User: The target is a type II toxin-antitoxin system HicB family antitoxin, perhaps only one domain of it: MKHITITAELIKEEEGGYTVYCPELDVYTQGDDIEDAIKNLKEAAELHIEELGIENIKLKEIQRRQIEMVV
The starting template is an antibody Fv, heavy chain then light chain: VH: EVQLVESGGGVVQPGGSLRLSCAASGFTFSKYDMHWVRQAPGKGLEWVSVIKYKKGKKYYADSVKGRFSISRDDSKNSLYLQMNSLRTEDTALYYCAKDGSDSGRARVLLNFAIDVWGQGTTVTVSS VL: QSVLTQPPSASGTPGQRVTISCSGSSSNPFRYPINWYQQLPGTAPKLLIYSSIYRPSGVPDRFSGSKSGTSASLAISGLQSEDEADYYCAARYSGGRVVFGGGTKLTVL

This is the structural model for those sequences.
């Protein structure tokens, strides 16, 4: 069993719910709340990996920074 | 079986109005975003509008904004398109279309796809 | 709005592999998943590929999709006469707004 770590980027929609993106795999989905969105992303990522095969996937390197701005 | 049946098309003069309807069946209508997509004779597909299921937020293509109004009635499983100030370039076959799918393994990935289309209703705008 | 660019036509003979491209520009929202639709003559469009690479149930595995950068491709291997149709790529913007490519008429010789 191989373990990989992926990122869930969550965007709260104005109409409710969340769009969620995994930059490592270039996979999108959505959910009704944060927990649902993360569950759906995990499922979508598993399907993506299953379709392509883990050995054929180049995981993108993701670095994050938080930047303080004065507005 | 998911079915979408459009109606209300017809022939109208420029500046006129029409109201299209779409009767939906075979799925829980109130849990899906719904679209209108049109196709002018001999031309490609053009997205027209969407209405979101949760809070009813609406978005329109720039070409129809201010003239068309999308709406839904979840109690009647129905989608509507009110078309005002019609122009000859609005002549097209208008499709009702369902966003996403709630079936099988693909549910989470179909959230970004139109998966079912109706047969369309024809709108002709001519003098 | 940004236009997804497809060749207006493509052709092949039975048994061959055909590729249809879908290209964006630097201002294109091509970061989003690409869907492909098949429109047989006189019929409504049918979802062929979703999220760039997946096939709905009932779509043969000879249809495949890929995406790289600002470009996506639909490939049809083992071409058959019933594949003669118009093919459209599409991208979703935020809020559920959709942009279609101009379409590609595939002719099977």
């Amino acid at each position: 069993m191989k373990h990989i770590t992926i990122t869930a980027e969550l965007i709260k929609e104005e109409e409710g719910g969340y769009t969620v993106y995994c930059p490592e795999l270039d996979v999108y989905t959505q959910g009704d709340d944060i927990e649902d969105a993360i569950k759906n992303l995990k499922e979508a990522a598993e399907l993506h990996i299953e379709e392509l095969g883990i050995e054929n996937i180049k995981l993108k390197e993701i670095q994050r920074r938080q930047i303080e701005m004065v507005v | 079986e998911v079915q979408l049946v459009e109606s209300g098309g017809g022939v109208v003069q420029p500046g006129g109005s029409l109201r299209l309807s779409c009767a939906a069946s075979g799925f829980t209508f109130s849990k899906y975003d719904m679209h209108w997509v049109r196709q002018a004779p001999g031309k490609g597909l053009e997205w027209v509008s969407v209405i979101k299921y949760k809070k009813g937020k609406k978005y329109y293509a720039d070409s129809v904004k201010g003239r068309f109004s999308i709406s839904r009635d979840d109690s009647k499983n129905s989608l509507y398109l009110q078309m005002n100030s019609l122009r000859t370039e609005d002549t097209a076959l208008y499709y009702c279309a369902k966003d996403g799918s709630d079936s099988g393994r693909a549910r989470v990935l179909l959230n970004f796809a139109i998966d079912v289309w109706g047969q369309g209703t024809t709108v002709t705008v001519s003098s | 709005q940004s236009v997804l660019t497809q060749p207006p036509s493509a052709s092949g003979t039975p048994g061959q592999r055909v590729t249809i491209s879908c290209s964006g520009s630097s201002s294109n929202p091509f970061r989003y998943p690409i869907n492909w639709y098949q429109q047989l003559p006189g019929t409504a469009p049918k979802l062929l590929i979703y999220s760039s690479i997946y096939r709905p149930s009932g779509v043969p595995d000879r249809f495949s999709g890929s995406k790289s950068g600002t470009s996506a491709s639909l490939a049809i291997s083992g071409l058959q006469s019933e594949d003669e149709a118009d093919y459209y790529c599409a991208a979703r913007y935020s809020g559920g707004r959709v942009v279609f490519g101009g379409g590609t008429k595939l002719t099977v010789l």
Which part of the target is the site, and where does the evidence come from?

Expert: The site combines a helix face, Asn40 to Leu52, with neighboring strands and loops between Glu9 and Asp32. It is rich in Glu and Asp, with Leu47, Ala44 and Tyr28 offering less polar surface. Structures and binding outcomes alike are computed predictions; no assay stands behind them. Antibody numbering simply runs sequentially along each chain.

User: Is binding impaired by heavy Lys54→Leu/Leu109→Trp/Phe112→Val, one change in CDR-H2 and two in CDR-H3?

Expert: Yes, the prediction is that it's impaired, so the template stays as it was. Neither the template nor the variant has a confidently modelled pose, so contacts can't explain the result or separate the three changes. What is certain is the chemistry: Leu removes a positive charge, Trp adds bulk, and Val is smaller than Phe and not aromatic.

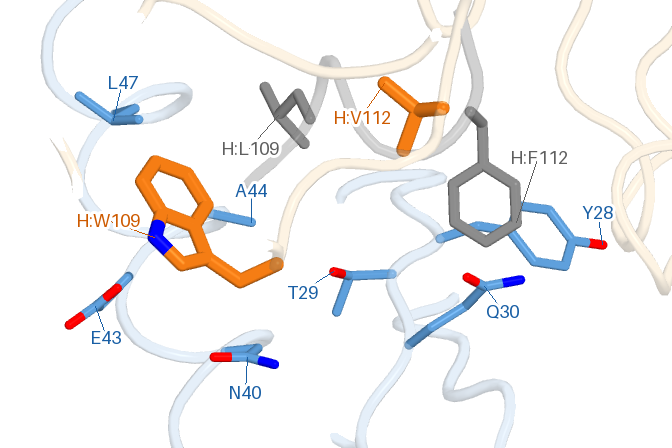
Heavy Leu109→Trp and Phe112→Val, old side chains gray and new ones orange, with target residues including Tyr28, Gln30 and Leu47 in blue and the old binder laid onto the new pose. In every panel, a dashed line is a polar contact in that particular model; only those that persist from model to model count as bonds in the text.

User: How does the light Tyr54→Phe/Arg92→Ser variant stack up against the template on binding?

Expert: Ahead of it, by prediction, and both changes carry forward. Phe54, in CDR-L2, packs against the target's Leu47, His48 and Glu51. Ser92, in CDR-L3, has no steady contact. The old pose was uncertain, so there is no reliable "before" to compare. Phe's less polar ring plausibly suits Leu47, but the two changes aren't separated.

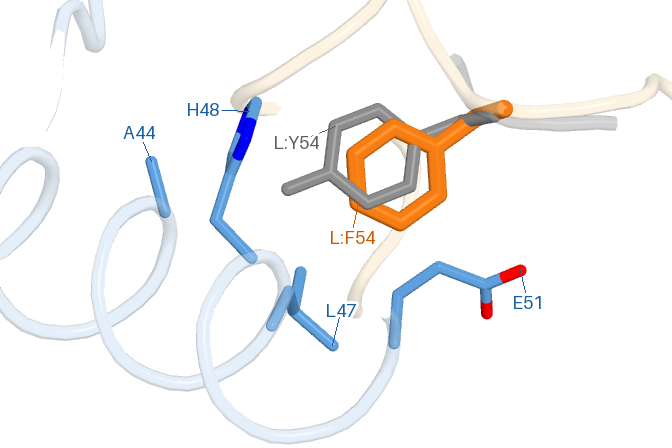
Light Tyr54→Phe beside target residues Ala44, Leu47, His48 and Glu51.

User: Describe the binding consequence of the heavy Lys52→Arg/Val108→Met variant.

Expert: Decline, and a large one in the predictions; the template is unchanged. There, CDR-H2 Lys52 forms a salt bridge with the target's Glu15. CDR-H3 Val108 packs against Asn40, Glu43 and Ala44, while its backbone hydrogen-bonds to Thr29. The variant has no confident pose, so the fate of those contacts is unknown. Arg keeps the positive charge; Met is longer than Val and may fit less well, though that is only an inference.

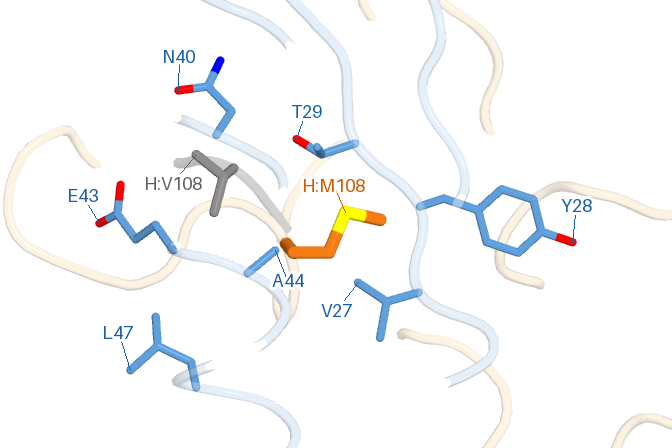
Heavy Val108→Met, with target residues including Thr29, Asn40, Glu43 and Ala44.

User: Good or bad for binding: heavy Lys52→Glu/Lys55→Arg with light Arg31→Lys/Tyr32→Phe?

Expert: Bad, on the predictions, and none of the four is kept. In CDR-H2, Glu52 loses Lys52's salt bridge with the target's Glu15, and Arg55 makes only weak contact with Glu15 and Gly16. In CDR-L1, Lys31 loses Arg31's salt bridge with Glu9 and backbone hydrogen bond to Tyr28. Phe32 still packs on Tyr28 but loses its own backbone bond there. Heavy Lys57's salt bridge with Glu14 also goes, while light Ser94 gains a hydrogen bond to Glu13. Putting a negative charge near Glu15 is a likely cost, though not a proven sole cause.

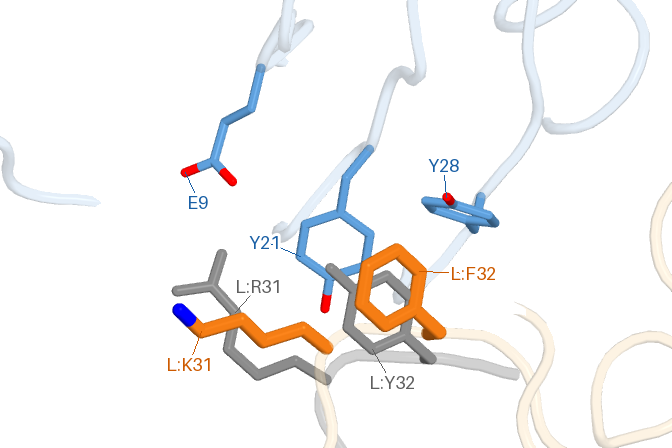
Light Arg31→Lys and Tyr32→Phe near target residues Glu9, Tyr21 and Tyr28.

User: Is binding impaired by heavy Arg105→Ile with light Ser94→Asp?

Expert: Yes, it is predicted to be impaired, and the template stands. CDR-H3 Arg105 packs on the target's Leu47 and forms a salt bridge with Glu50; Ile105 holds neither contact. In CDR-L3, Ser94's slight contact with Glu13 gives way to no steady contact for Asp94. Ile cannot supply the charge that pairs with Glu50, which probably contributes.

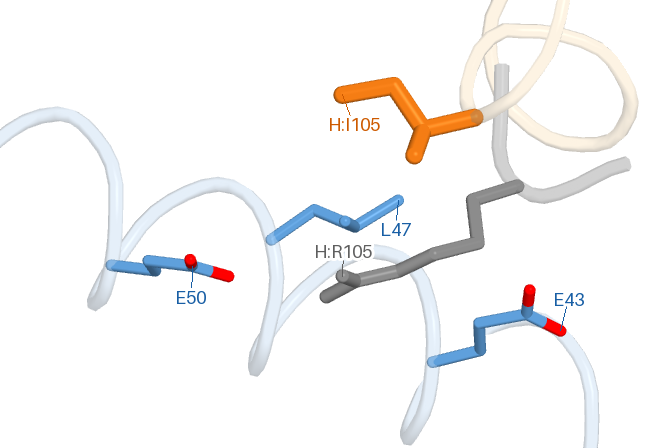
Heavy Arg105→Ile facing target residues Glu43, Leu47 and Glu50.

User: How does the heavy Ala106→Phe/Asn111→Glu/Phe112→Leu variant, all CDR-H3, stack up against the template?

Expert: It is predicted to come out ahead, and all three changes join the template. Ala106 had no steady contact, whereas Phe106 packs on the target's Leu47. Position 111 goes from packing on Gln30 to hydrogen-bonding with it. Leu112 keeps Phe112's packing on Tyr28, Thr29 and Gln30 but gives up Thr19. Elsewhere, heavy Tyr59 gains a hydrogen bond to Glu15, while heavy Lys52 and Lys55 stop packing there. Added nonpolar surface at Leu47 is a reasonable contributor, but the credit remains shared.

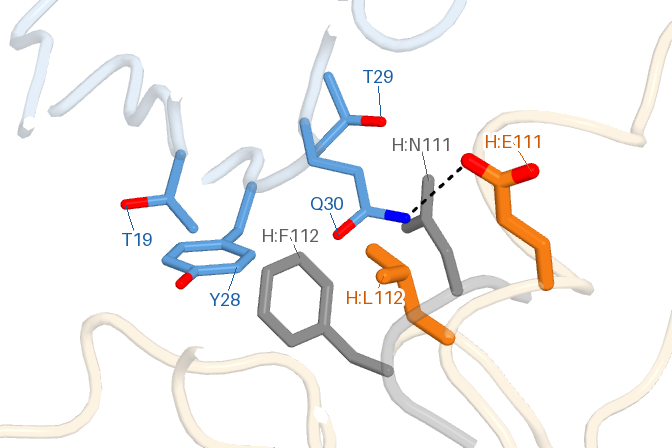
Heavy Asn111→Glu and Phe112→Leu near target residues Thr19, Tyr28, Thr29 and Gln30.

User: What is the binding consequence of heavy Leu112→Ser with light Tyr32→Gly/Ser51→Thr?

Expert: Decline, predicted to be large, so the template holds. Leu112's packing on the target's Tyr28, Thr29 and Gln30 shrinks to a slight touch on Gln30. CDR-L1 Tyr32 packs on Tyr28, but Gly32 only grazes it. CDR-L2 Ser51's hydrogen bond to His48 weakens to a light contact with Thr. The pose also shifts, and a new salt bridge from heavy Arg107 to Glu43 doesn't compensate. Losing side-chain bulk at 112 and 32 probably matters.

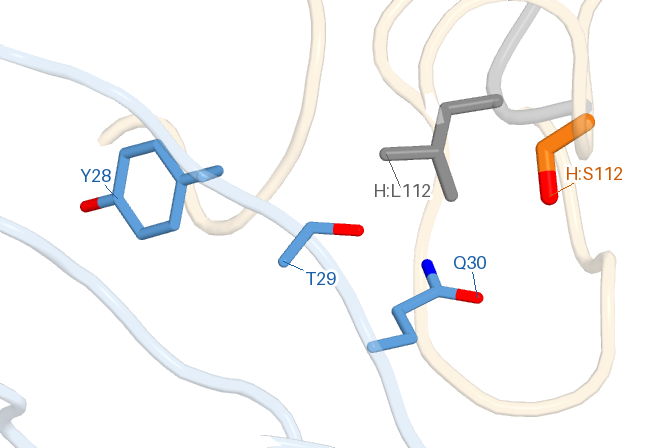
Heavy Leu112→Ser beside target residues Tyr28, Thr29 and Gln30.

User: Good or bad for binding: heavy Glu111→Leu with light Phe54→Leu/Tyr93→Phe?

Expert: Bad, and by a wide margin in the predictions; nothing carries over. Leu111 packs on the target's Thr29 and Gln30 but loses Glu111's hydrogen bond to Gln30. Leu54 still packs on Leu47 and His48, but not Glu51. CDR-L3 Tyr93's slight contact with Tyr28 disappears with Phe. Light Arg55 gains a salt bridge with Glu51, yet heavy Leu109 stops packing on His48. Leu cannot replace Glu111's polar interaction, one plausible factor among three changes.

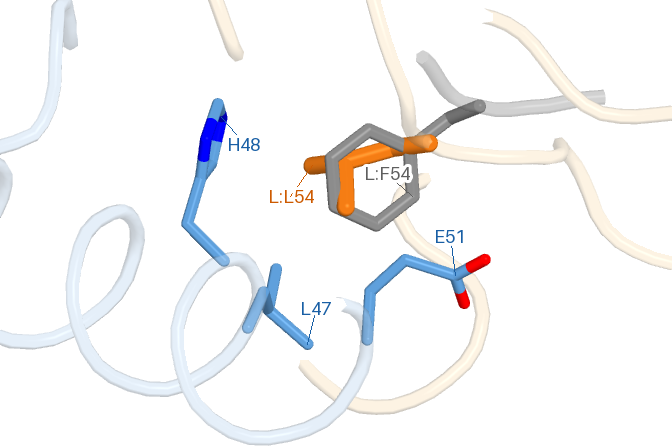
Light Phe54→Leu against target residues Leu47, His48 and Glu51.

User: Is binding impaired by heavy Lys57→Asn/Tyr59→Thr/Leu112→Asn with light Phe54→Tyr?

Expert: Yes, severely, according to the predictions, and the template is retained. Its CDR-H2 Lys57 and Tyr59 both pack on the target's Glu15, with Tyr59 also hydrogen-bonding to it. Leu112 packs on Tyr28, Thr29 and Gln30, and Phe54 covers Leu47, His48 and Glu51. The variant's pose isn't confident, so its replacement contacts can't be read. Swapping Leu112 for polar Asn may weaken the nonpolar packing, but four changes share the result.

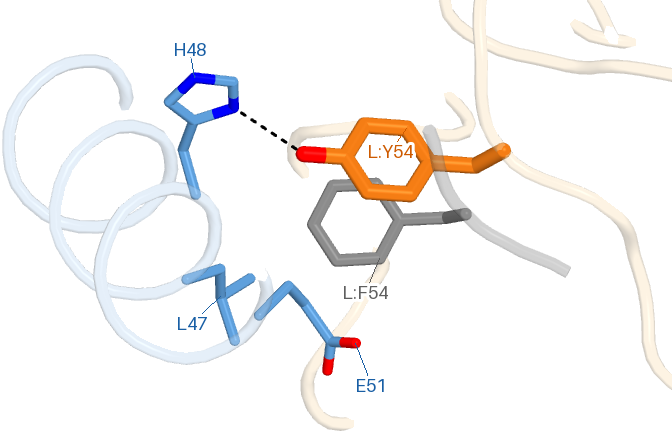
Light Phe54→Tyr near target residues Leu47, His48 and Glu51.

User: How does the heavy Glu111→Met with light Phe54→Lys/Gly95→Leu variant stack up against the template?

Expert: Far behind it, by prediction, so all three changes are dropped. The template has Glu111 hydrogen-bonded to the target's Gln30, Phe54 packed on Leu47, His48 and Glu51, and CDR-L3 Gly95 lightly touching Glu13 and Glu15. No confident pose shows what replaces them. Lys54 might favor nearby Glu51, but it lacks Phe's aromatic, nonpolar surface for Leu47, a possible reason for the loss.

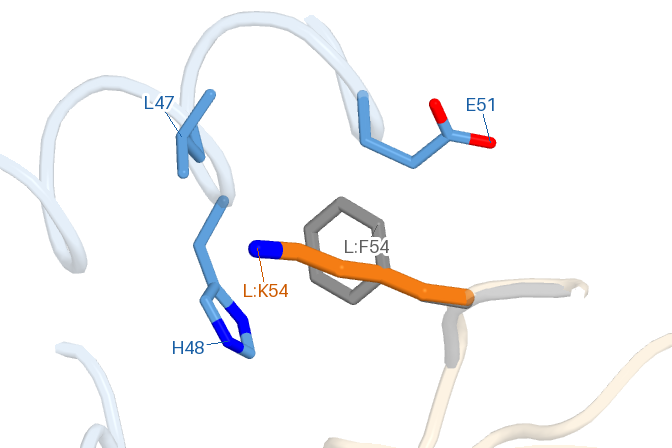
Light Phe54→Lys, with the variant laid onto the earlier design's pose near target residues Leu47, His48 and Glu51.

User: One word again: what does heavy Lys55→Arg with light Ser92→Arg do to binding?

Expert: Improvement, as predicted, and both changes enter the template. Lys55 only grazes the target's Glu15; Arg55's side chain hydrogen-bonds to that residue's backbone. Heavy Lys52 also regains packing on Glu15. Light position 92 returns to its starting residue, with no steady contact before or after. The new Arg55 bond is a plausible contributor, but the pair was not separated, and Arg55 also appeared in the weaker four-change variant.

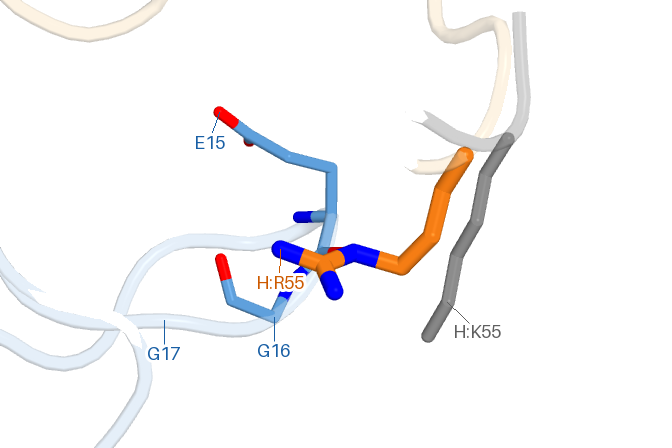
Heavy Lys55→Arg beside target residues Glu15, Gly16 and Gly17.

User: Good or bad for binding: heavy Tyr59→Arg with light Ser94→Asp?

Expert: Bad, the predictions say, and the template keeps Tyr59 and Ser94. Arg59 exchanges Tyr59's hydrogen bond to the target's Glu15 for a salt bridge, yet that doesn't rescue the variant. Ser94 lightly touches Glu13, Thr19 and Tyr28; Asp94 sits close to Glu13 with the same negative charge. Repulsion there may outweigh the gain, at least in this context.

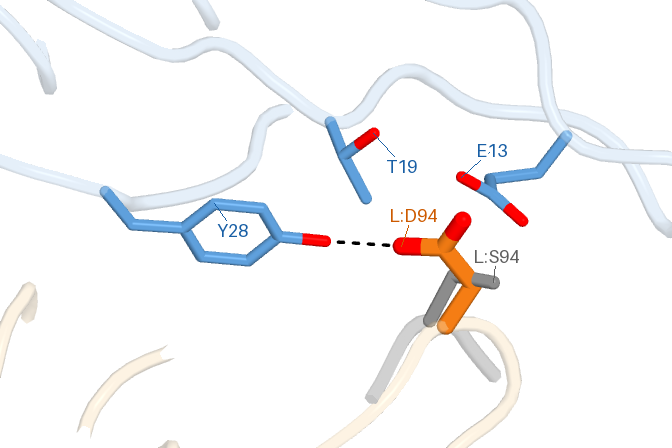
Light Ser94→Asp near target residues Glu13, Thr19 and Tyr28.

User: Is binding impaired by heavy Lys54→Asn with light Arg55→Lys?

Expert: Yes, it is expected to be impaired, and neither change is kept. Heavy Lys54 forms a salt bridge with the target's Asp32; Asn54 has no steady contact. Light position 55 has none before or after. Heavy Arg55 also loses its hydrogen bond to Glu15's backbone. Neutral Asn cannot replace Lys54's charge pairing, which is the likelier source of trouble.

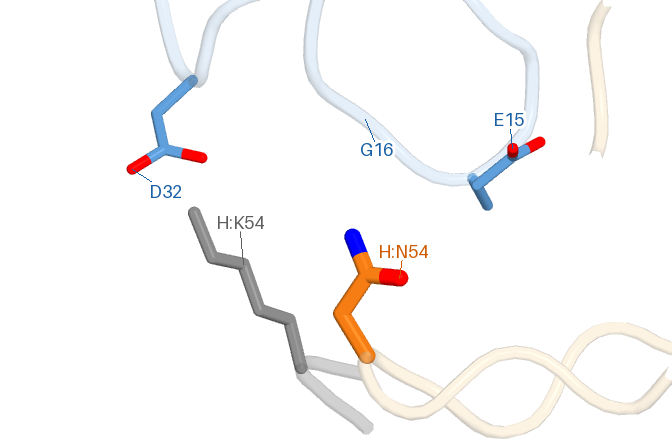
Heavy Lys54→Asn with target residues Glu15, Gly16 and Asp32.

User: How does the heavy Arg55→Gly/Val108→Pro with light Tyr32→Met/Phe54→Tyr variant compare with the template?

Expert: Far behind, in the predictions, so the template is untouched. It has Arg55 bonded to Glu15's backbone, Val108 packed on the target's Asn40, Glu43 and Ala44 with a backbone bond to Thr29, Tyr32 on Tyr28, and Phe54 on Leu47, His48 and Glu51. The variant has no confident pose. Gly removes Arg55's side chain entirely, and Pro restricts the backbone at 108; either could hurt, but the cause isn't isolated.

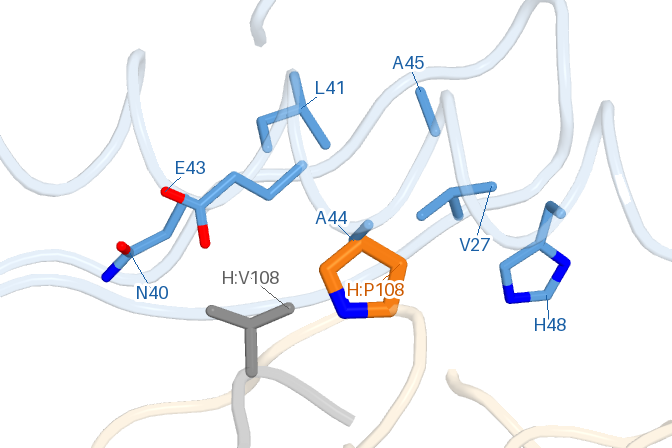
Heavy Val108→Pro, with the variant laid onto the earlier design's pose near target residues including Asn40, Glu43 and Ala44.

User: How does heavy Lys52→Asn with light Ser94→Leu affect binding?

Expert: Decline, a large one by prediction; the template remains. Lys52 packs on the target's Glu15, while Asn52 has no steady contact. Leu94 packs more firmly than Ser94 on Glu13 and Thr19, but heavy Tyr59 and Glu111 lose their hydrogen bonds to Glu15 and Gln30. Removing the positive charge at 52 probably suits this acidic patch poorly.

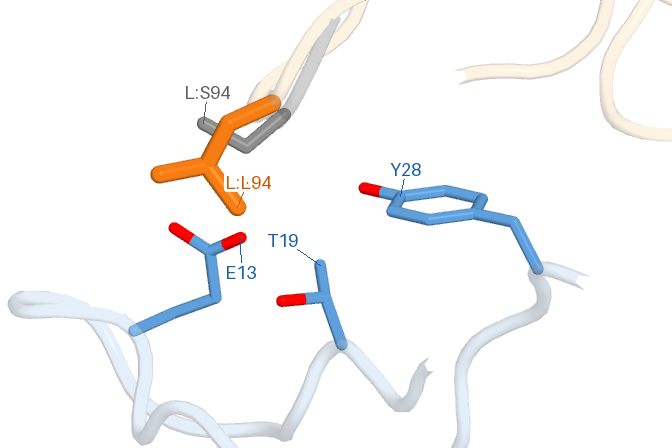
Light Ser94→Leu near target residues Glu13, Thr19 and Tyr28.

User: Good or bad for binding: heavy Lys52→Arg with light Tyr93→Glu/Ser94→Asp/Val98→His?

Expert: Good, on the predictions, and all four changes are carried forward. Lys52 packs on the target's Glu15; Arg52 instead forms a salt bridge with Glu13 and a hydrogen bond to Gln30. Asp94 now packs on Thr19 and hydrogen-bonds to Tyr28. Glu93 touches Tyr28 only slightly, as Tyr93 did, and position 98 has no steady contact either way. Light Arg92 gains a hydrogen bond to Gln30, though heavy Tyr59 loses its bond to Glu15. Arg52's positive charge near Glu13 may make Asp94 more tolerable, but no variant tests that alone.

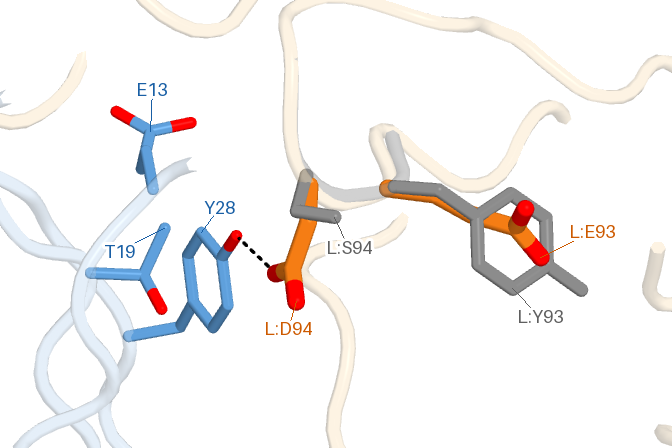
Light Tyr93→Glu and Ser94→Asp beside target residues Glu13, Thr19 and Tyr28.

User: Is binding impaired by heavy Arg105→Leu/Val108→Leu/Leu112→Gln?

Expert: Yes, strongly, by prediction, and all three changes are rejected. In the template, Arg105 packs on the target's Leu47 and pairs with Glu50, Val108 packs on Asn40, Glu43 and Ala44, and Leu112 covers Tyr28, Thr29 and Gln30. The variant's pose isn't confident. Leu105 cannot keep the charge pairing, and Gln112 is more polar than Leu; both may contribute.

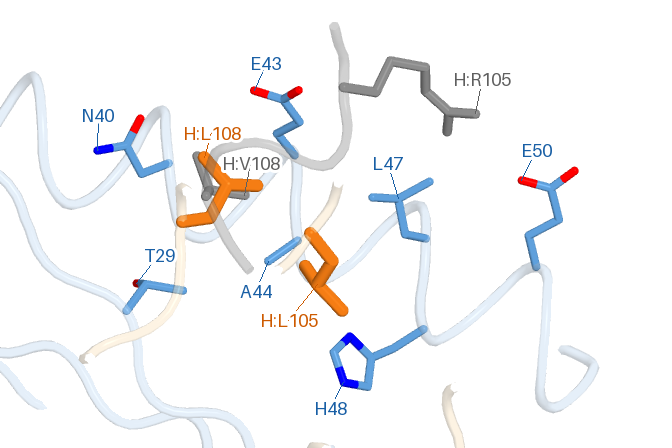
Heavy Arg105→Leu and Val108→Leu with target residues including Thr29, Ala44, Leu47 and Glu50.

User: Which design is best overall, and what does this target want from a binder?

Expert: The best is the template carrying heavy Arg52, Arg55, Phe106, Glu111 and Leu112, with light Phe54, Glu93, Asp94 and His98. It is predicted to bind far better than the start, with a confident modelled interface: VH: EVQLVESGGGVVQPGGSLRLSCAASGFTFSKYDMHWVRQAPGKGLEWVSVIRYKRGKKYYADSVKGRFSISRDDSKNSLYLQMNSLRTEDTALYYCAKDGSDSGRFRVLLELAIDVWGQGTTVTVSS VL: QSVLTQPPSASGTPGQRVTISCSGSSSNPFRYPINWYQQLPGTAPKLLIYSSIFRPSGVPDRFSGSKSGTSASLAISGLQSEDEADYYCAAREDGGRHVFGGGTKLTVL

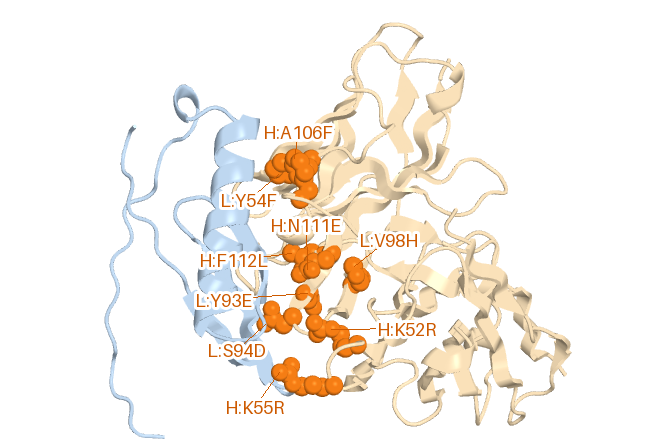
The whole final complex, target pale blue and binder pale orange, with side chains that differ from the start shown as orange spheres.

Along the acidic edge, the predictions favor positive heavy-chain residues: Arg52 for Glu13, Lys54 for Asp32, Lys57 for Glu14 and Arg105 for Glu50. Neutral replacements at these positions appear only in weaker variants, as does Glu52. Light Arg31, paired with Glu9, fits the same pattern.

Around the helix, they favor Phe at light 54 and compact Val at heavy 108. Tyr, Leu or Lys at 54, and Met, Pro or Leu at 108, all accompany large declines after Phe54 arrives. Heavy Phe106 adds packing on Leu47. Over Tyr28 to Gln30, heavy Leu112 outperforms polar Ser, Asn and Gln, while light Tyr32 is best left alone.

Negative side chains need a specific partner. Heavy Glu111 has Gln30, and light Asp94 helps only in the variant that also brings Arg52. Most of these changes were tested together, so each is a predicted preference, not an isolated effect.